User: The target is uracil phosphoribosyltransferase from Thermoprotei: MPLFVLSKPITLHFLTQLRSKNTDQITFRKTLVRLGRIIGYEILNMLDYNIIEVETPLGVKAKGVYIYDLENIVIISILRAATPLVEGLLKALPTARLGVIAASRKETQVNLGYPKEMEVEIFYNKIPEINIKDNVIIADPMIATASTMLKALNIIKDKKPKRIFIVSIIISEYGLKRILESYPDVNIITVSIDPELDNRGYILPGLGDAGDRAFG

The starting nanobody, numbered sequentially along its chain, is: EVQLVESGGGVVQPGGSLRLSCAASGFTFPPDYFYWYRQAAGIERELIASIHLLGVQVYVDSVKGRFTISRDNSENTMYLQMNSLRAEDTGLYYCTARSYYRVGGRVQLFKYWGQGTLVTVSS

Predicted complex (target, then binder):
């Protein structure tokens, strides 16, 4: 339920690379993977765990931690821009099950000033079974109007998972407000909250179109 | 009470320089973000620069290379150094701040605005 803004030197270093127009496509994708891995480790610190004992090669027992929730993770990739971000998440969460959702904007005008709601339809939805033990991570590197995310949340909330995490690199103030008003119990993890959307619904300062930057 | 007070606006010739200040008071902790916005007559207010608490700066293309945003966290003040000014830079310049706080188990984003300072670039 809390908001996590990962504004540390390492995440801001990688965010700077993503923002720069001079960063090439390969570096852009790899940087998303690196951020995905960092965010995955941050999520691990939020999951439930046990104290356990292990025996070292010296025959001595040591107390440690086992994050048992790691066995109950589903990652939902919002295609296409989330693909490298999810690759990074899987490096931190290797046993996670993977689903994909793709949406498209309905044909509406984008020159109506600040977009208050962008109509979207989900045209592809392949997600694994989700139950009350599962921690669900919905990943989209850019959350602008949040229209796609809100539809994804509606689908996932009905399955009553243990927790829902939203993972982004940049979320707009507008999109953040919309999500929290509708789904106050979700956990939102991002690197930056950016203040504006342009008349096309792009985040400002943003980084452009993450899908185009990653894949062309 | 949180207050943001801009200063340093004025009249300058094209190619000239100005330095704007934004004095912030009433914050328990330094804001997470400061921004400069500008508004020309008849146009909507536009973002021109941002600076994070850790010092990371972002600019829109129209001011990049000419303007420099900075902040002094010990004085809780943000600055905008404007060089190579052009007629199209004329407008009312606003500072704004963003802070995240946990209130009643929820995170809230607090937004604060100054009143603006006028910059006129004319010969």
């Amino acid at each position: 339920m809390p908001l996590f803004v990962l504004s540390k030197p390492i995440t801001l270093h990688f965010l700077t690379q993503l923002r720069s127009k001079n960063t090439d496509q390969i570096t852009f994708r790899k940087t998303l993977v690196r951020l995905g891995r960092i965010i995955g480790y941050e999520i691990l610190n939020m999951l439930d765990y046990n104290i356990i004992e292990v025996e070292t090669p010296l025959g001595v027992k040591a107390k440690g931690v086992y994050i048992y929730d790691l066995e109950n993770i589903v990652i939902i990739s919002i295609l296409r821009a989330a693909t490298p971000l999810v690759e990074g998440l899987l490096k931190a969460l290797p046993t996670a099950r993977l689903g994909v959702i793709a949406a498209s904007r309905k044909e509406t005008q984008v020159n109506l000033g600040y977009p208050k709601e962008m109509e979207v339809e989900i045209f592809y939805n392949k997600i694994p079974e989700i139950n009350i033990k599962d921690n669900v991570i919905i990943a989209d590197p850019m959350i602008a109007t949040a229209s796609t995310m809100l539809k994804a949340l509606n689908i996932i909330k009905d399955k009553k998972p243990k927790r829902i995490f939203i993972v982004s690199i940049i979320i707009s103030e507008y999109g953040l407000k919309r999500i929290l008003e509708s789904y106050p119990d979700v956990n939102i993890i991002t690197v930056s909250i950016d203040p504006e959307l342009d008349n096309r619904g792009y985040i400002l300062p943003g980084l452009g179109d993450a899908g185009d930057r990653a894949f062309g | 009470e949180v207050q943001l007070v801009e200063s340093g606006g004025g009249v300058v010739q094209p190619g000239g320089s100005l330095r704007l200040s934004c004095a912030a008071s009433g914050f328990t902790f330094p804001p997470d973000y400061f921004y400069w916005y500008r508004q020309a007559a008849g146009i909507e207010r536009e973002l021109i620069a941002s600076i994070h608490l850790l010092g990371v700066q972002v600019y829109v293309d129209s001011v990049k290379g000419r303007f420099t945003i900075s902040r002094d966290n010990s004085e809780n003040t943000m600055y905008l150094q404007m060089n190579s000014l052009r007629a199209e830079d004329t407008g009312l310049y606003y500072c704004t701040a963003r802070s995240y706080y946990r209130v009643g188990g929820r995170v809230q984003l607090f937004k604060y605005w100054g009143q603006g300072t006028l910059v006129t670039v004319s010969s």

Expert: Every structure and binding effect discussed here is computed, not measured.

User: The binder's Tyr100, in CDR3, rests against target Ile193. Give me a call on Tyr100 to Lys: keep, cut, or indifferent?

Expert: Cut; predicted binding worsens. The mutant has no reliable pose, but a charged side chain probably suits the nonpolar isoleucine less than a ring does.

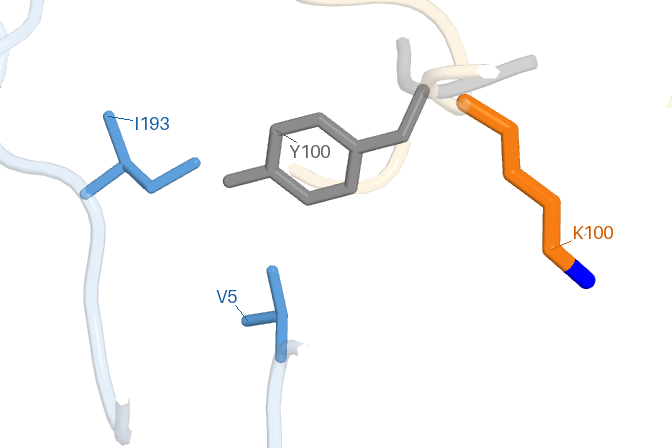
Tyr100 to Lys overlaid on the template's pose, with the old side chain gray, the new one orange, and target Val5 and Ile193 blue. Here and below, any dashes link polar atoms that lie close in one sampled model; the text counts only contacts that most of the models share.

User: Tyr35 in CDR1 lies against target Pro195. Is the interaction likely to be reinforced by Tyr35 to Lys?

Expert: No, it is predicted to be undermined. The mutant's placement is uncertain. Aromatic rings stack well on proline, and lysine presumably cannot supply that flat surface.

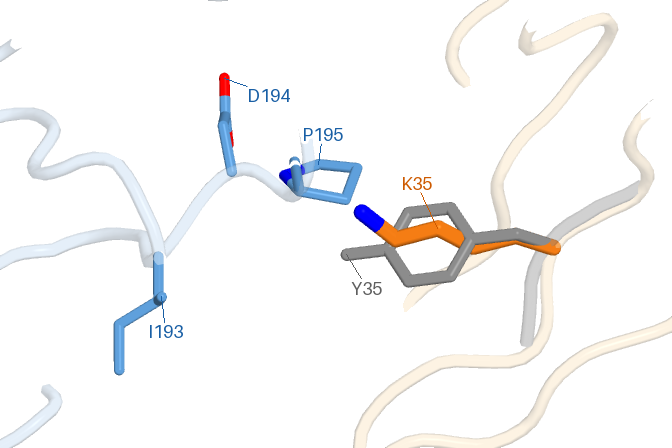
Tyr35 to Lys overlaid on the template's pose, beside target Ile193, Asp194 and Pro195.

User: Arg98 in CDR3 touches target Glu173 and forms a salt bridge with it. Tell me what Arg98 to Gly does to affinity.

Expert: It lowers predicted affinity. No dependable pose emerges, though removing the side chain may leave a gap and loosen the loop.

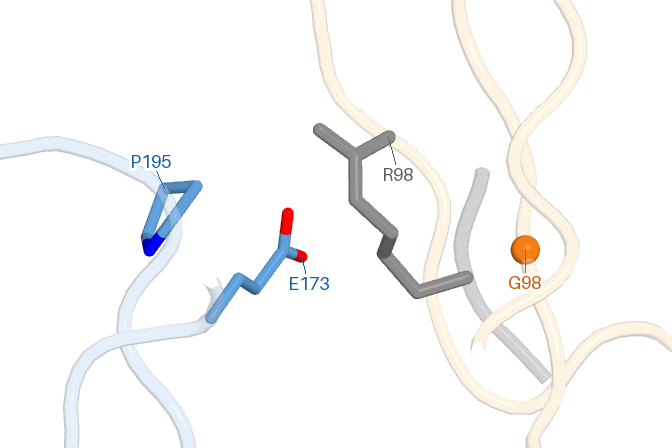
Arg98 to Gly, with target Glu173 and Pro195.

User: What's the binding verdict on Arg98 to Phe, which also gives up that salt bridge?

Expert: Favorable: stronger predicted binding, so this mutant becomes the template for further replacements. Phe98 contacts target Glu173 and Ile193, suggesting that a well-fitting nonpolar group is worth more here than charge. Among other shifts, binder Tyr33 moves its hydrogen bond from target Ser192 to the Ile193 backbone, and binder Tyr100 reaches target Leu3.

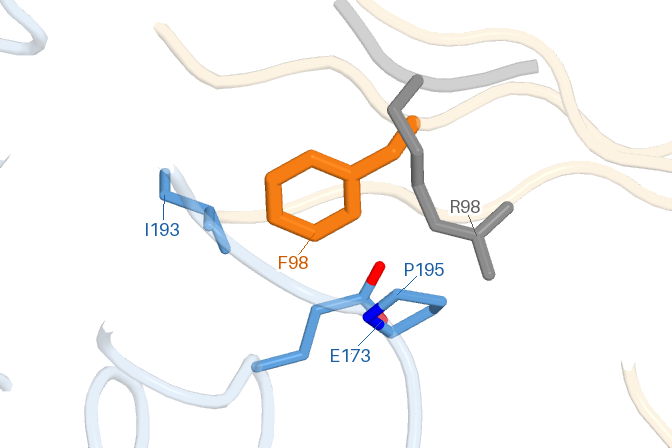
Arg98 to Phe, with target Glu173, Ile193 and Pro195.

User: In this template, His52 of CDR2 hydrogen-bonds to target Ser7. Is His52 to Arg a keep, a cut, or indifferent?

Expert: Keep; modelled binding improves, and the template takes Arg52. It hydrogen-bonds to the backbone of target Val191, probably helped by its longer reach. Binder Leu54 also gains contact with target Pro9.

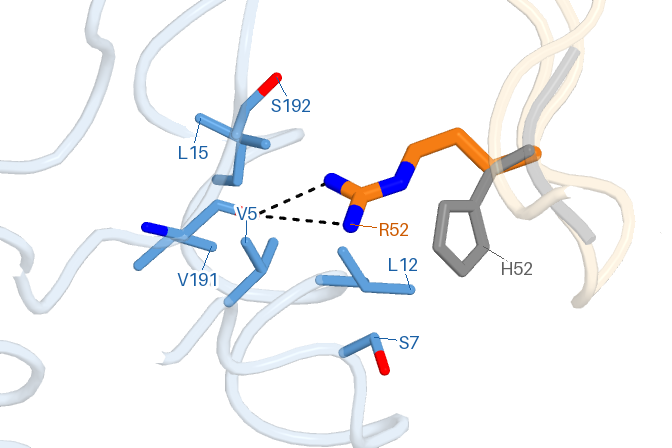
His52 to Arg, with target Ser7, Leu12 and Val191.

User: Tyr33 in CDR1 leans on target Ile193 and bonds to its backbone. Is Tyr33 to Thr likely to reinforce the interaction?

Expert: No, it is expected to undermine it. Thr33 makes no lasting target contact and seems too short to do either job. Binder Phe98 picks up target Leu176, apparently without compensating.

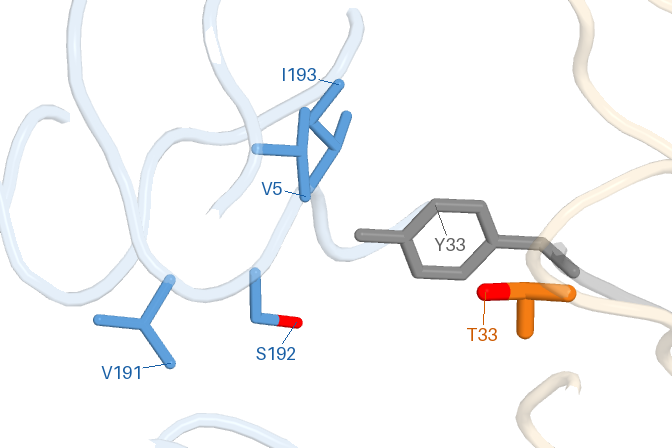
Tyr33 to Thr, with target Val191, Ser192 and Ile193.

User: Binder Phe98 sits against target Glu173 and Ile193. What does Phe98 to Trp do to affinity?

Expert: It lowers computed affinity sharply. The mutant cannot be placed with confidence; the double ring may be too bulky for the space.

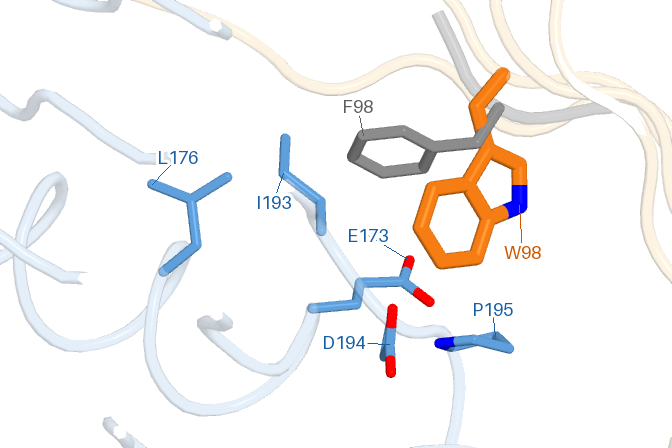
Phe98 to Trp, with target Glu173, Leu176 and Ile193.

User: Binder Tyr100 now touches target Leu3, Val5 and Ile193. What's the verdict on Tyr100 to Phe?

Expert: Indifferent: no real change in predicted binding, so the template keeps tyrosine. Phe100 meets the same nonpolar strand residues, which suggests that the ring matters and the hydroxyl is dispensable.

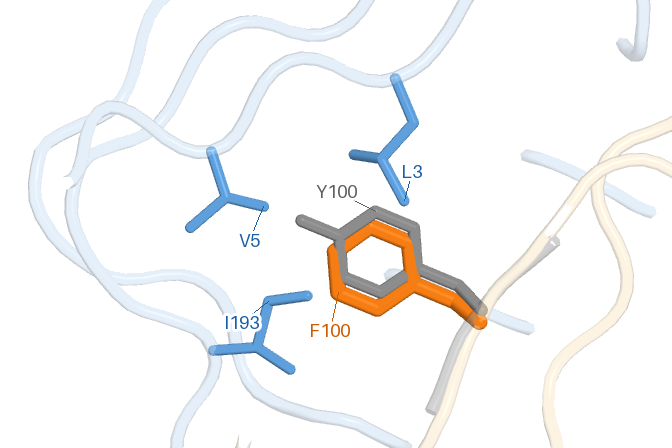
Tyr100 to Phe, with target Leu3, Val5 and Ile193.

User: Back at the ring touching target Glu173 and Ile193, give me a call on Phe98 to Thr.

Expert: Cut; predicted binding worsens greatly. Thr98 touches Glu173 and hydrogen-bonds to it but loses Ile193, while binder Leu109 loses target Leu180. The polar bond seems a poor trade for that nonpolar packing.

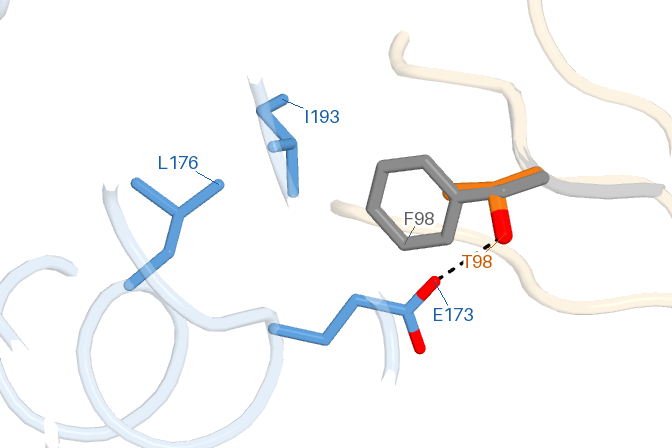
Phe98 to Thr, with target Glu173, Leu176 and Ile193.

User: Lys111 in CDR3 lies against target Glu173 in a salt bridge. Is the interaction likely to be reinforced by Lys111 to His?

Expert: Yes, the prediction has it reinforced, and His111 joins the template. It keeps the contact and hydrogen-bonds to Glu173. A compact, less flexible partner may suit this helix residue better, though the contacts alone do not settle why.

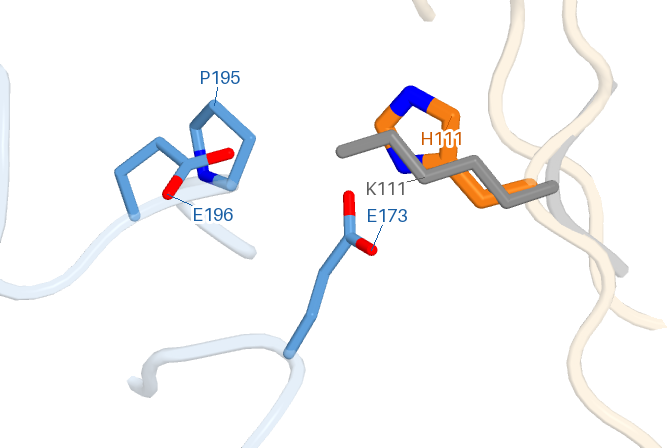
Lys111 to His, with target Glu173, Pro195 and Glu196.

User: Leu53 in CDR2 has no stable contact with the target. Tell me what Leu53 to Glu does to affinity.

Expert: It leaves predicted affinity about the same, and the template stands. Glu53 only grazes target Leu12, probably too lightly to matter, while binder Arg52 gains contact with that leucine.

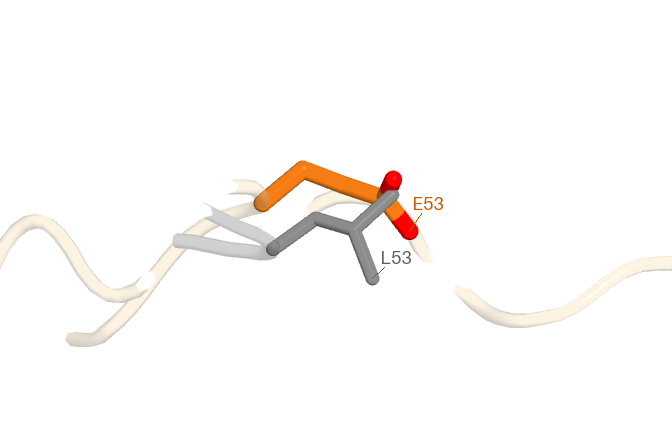
Leu53 to Glu, with no target residue near enough to draw.

User: Val56 in CDR2 just brushes target Leu12. What's the binding verdict on Val56 to Lys?

Expert: Unfavorable: much weaker predicted binding. Lys56 only skims target Thr16, and such faint contacts do not explain so large a loss. A charge near the nonpolar leucine might be costly.

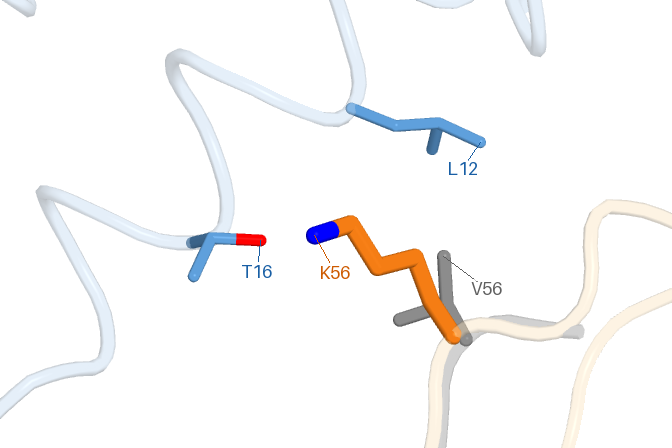
Val56 to Lys, with target Leu12 and Thr16.

User: Binder Tyr35 still rests on target Pro195. Keep, cut, or indifferent for Tyr35 to Val?

Expert: Cut; computed binding is far worse, and there is no trustworthy pose. Since lysine also loses here, the proline probably needs a broad ring that a small nonpolar group cannot replace.

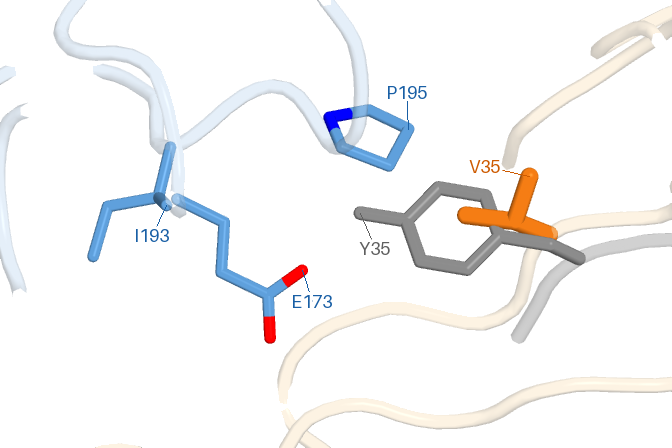
Tyr35 to Val, with target Glu173, Ile193 and Pro195.

User: In CDR1, Asp32 grazes target Ser7, while Phe34, like Leu53 in CDR2, has no persistent target contact. Are Asp32 to Asn, Phe34 to Met and Leu53 to Glu together likely to reinforce the interaction?

Expert: Yes, it is predicted to be reinforced, and all three enter the template. Glu53 settles against target Ser7 and binder Arg52 gains target Leu12, while Asn32 and Met34 hold no steady contact. Glu53 alone is neutral, so the gain seems to need at least one companion, but no single replacement can take the credit.

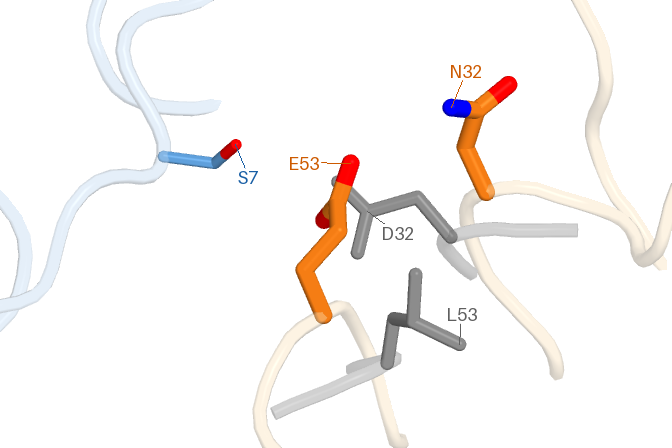
Leu53 to Glu and Asp32 to Asn, with target Ser7.

User: Val58 in CDR2 meets target Pro205. What does Val58 to Thr do to affinity?

Expert: It leaves modelled affinity essentially unchanged, so valine stays. Thr58 touches Pro205 only lightly, and binder Arg52 adds a hydrogen bond to target Ser192. Threonine's similar shape may explain the tolerance.

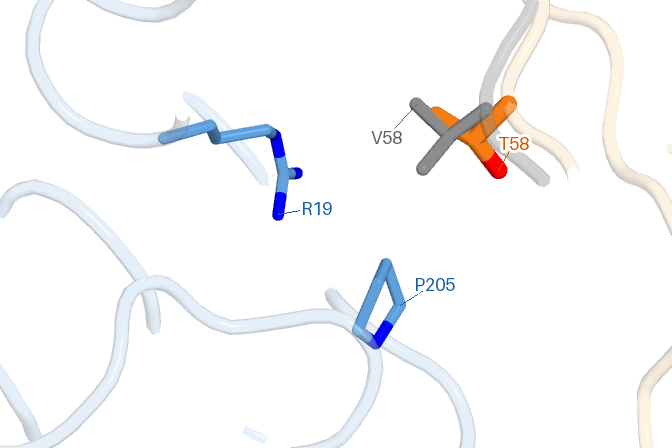
Val58 to Thr, with target Arg19 and Pro205.

User: Binder Arg52 lies along target Leu12 and bonds to the Val191 backbone. What's the verdict on Arg52 to His?

Expert: Unfavorable: weaker predicted binding. His52 touches and hydrogen-bonds to target Ser7 instead, while binder Glu53 loses that serine and binder Leu54 loses target Pro9. This agrees with the earlier suggestion that arginine's reach helps.

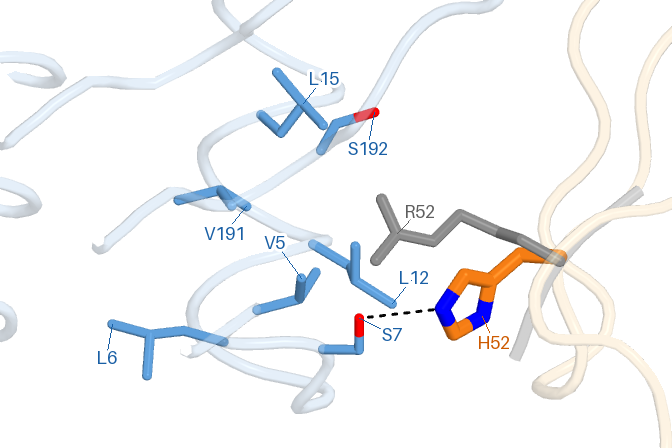
Arg52 to His, with target Ser7, Leu12 and Val191.

User: Which design ranks best overall?

Expert: The template carrying Asn32, Met34, Arg52, Glu53, Phe98 and His111, which is predicted to bind far better than the start: EVQLVESGGGVVQPGGSLRLSCAASGFTFPPNYMYWYRQAAGIERELIASIRELGVQVYVDSVKGRFTISRDNSENTMYLQMNSLRAEDTGLYYCTAFSYYRVGGRVQLFHYWGQGTLVTVSS

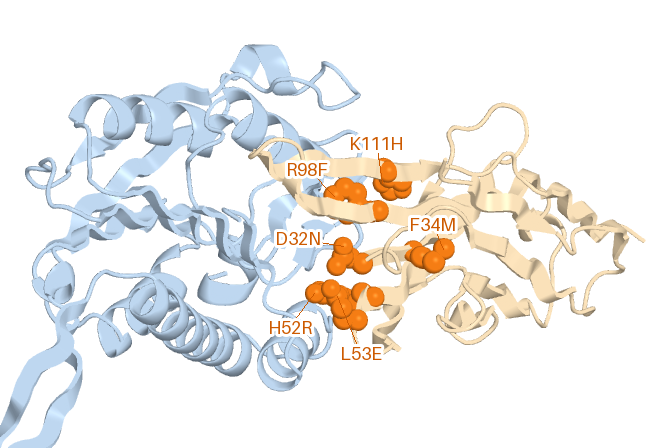
The final complex, with the target pale blue, the binder pale orange, and side chains that differ from the start as orange spheres.

User: What does this target want from a binder?

Expert: The predictions favor aromatic rings on its nonpolar surface: binder Tyr33 and Phe98 on target Ile193, binder Tyr35 on target Pro195, and Tyr or Phe at position 100 across target Leu3, Val5 and Ile193. For hydrogen bonds, they favor Tyr33 and Arg52 reaching the target's backbone, and His111 facing target Glu173. Asn32, Met34 and Glu53 are supported only as a group.

Binder Tyr37 also bonds to target Glu196, and binder Val107 and Leu109 add nonpolar contact around target Leu180, though no mutant tests them.

The predictions argue against lysine at binder positions 35, 56 and 100, small side chains at 33, 35 and 98, and a ring as large as tryptophan at 98. Around target Glu173, they appear to reward fit more than a salt bridge.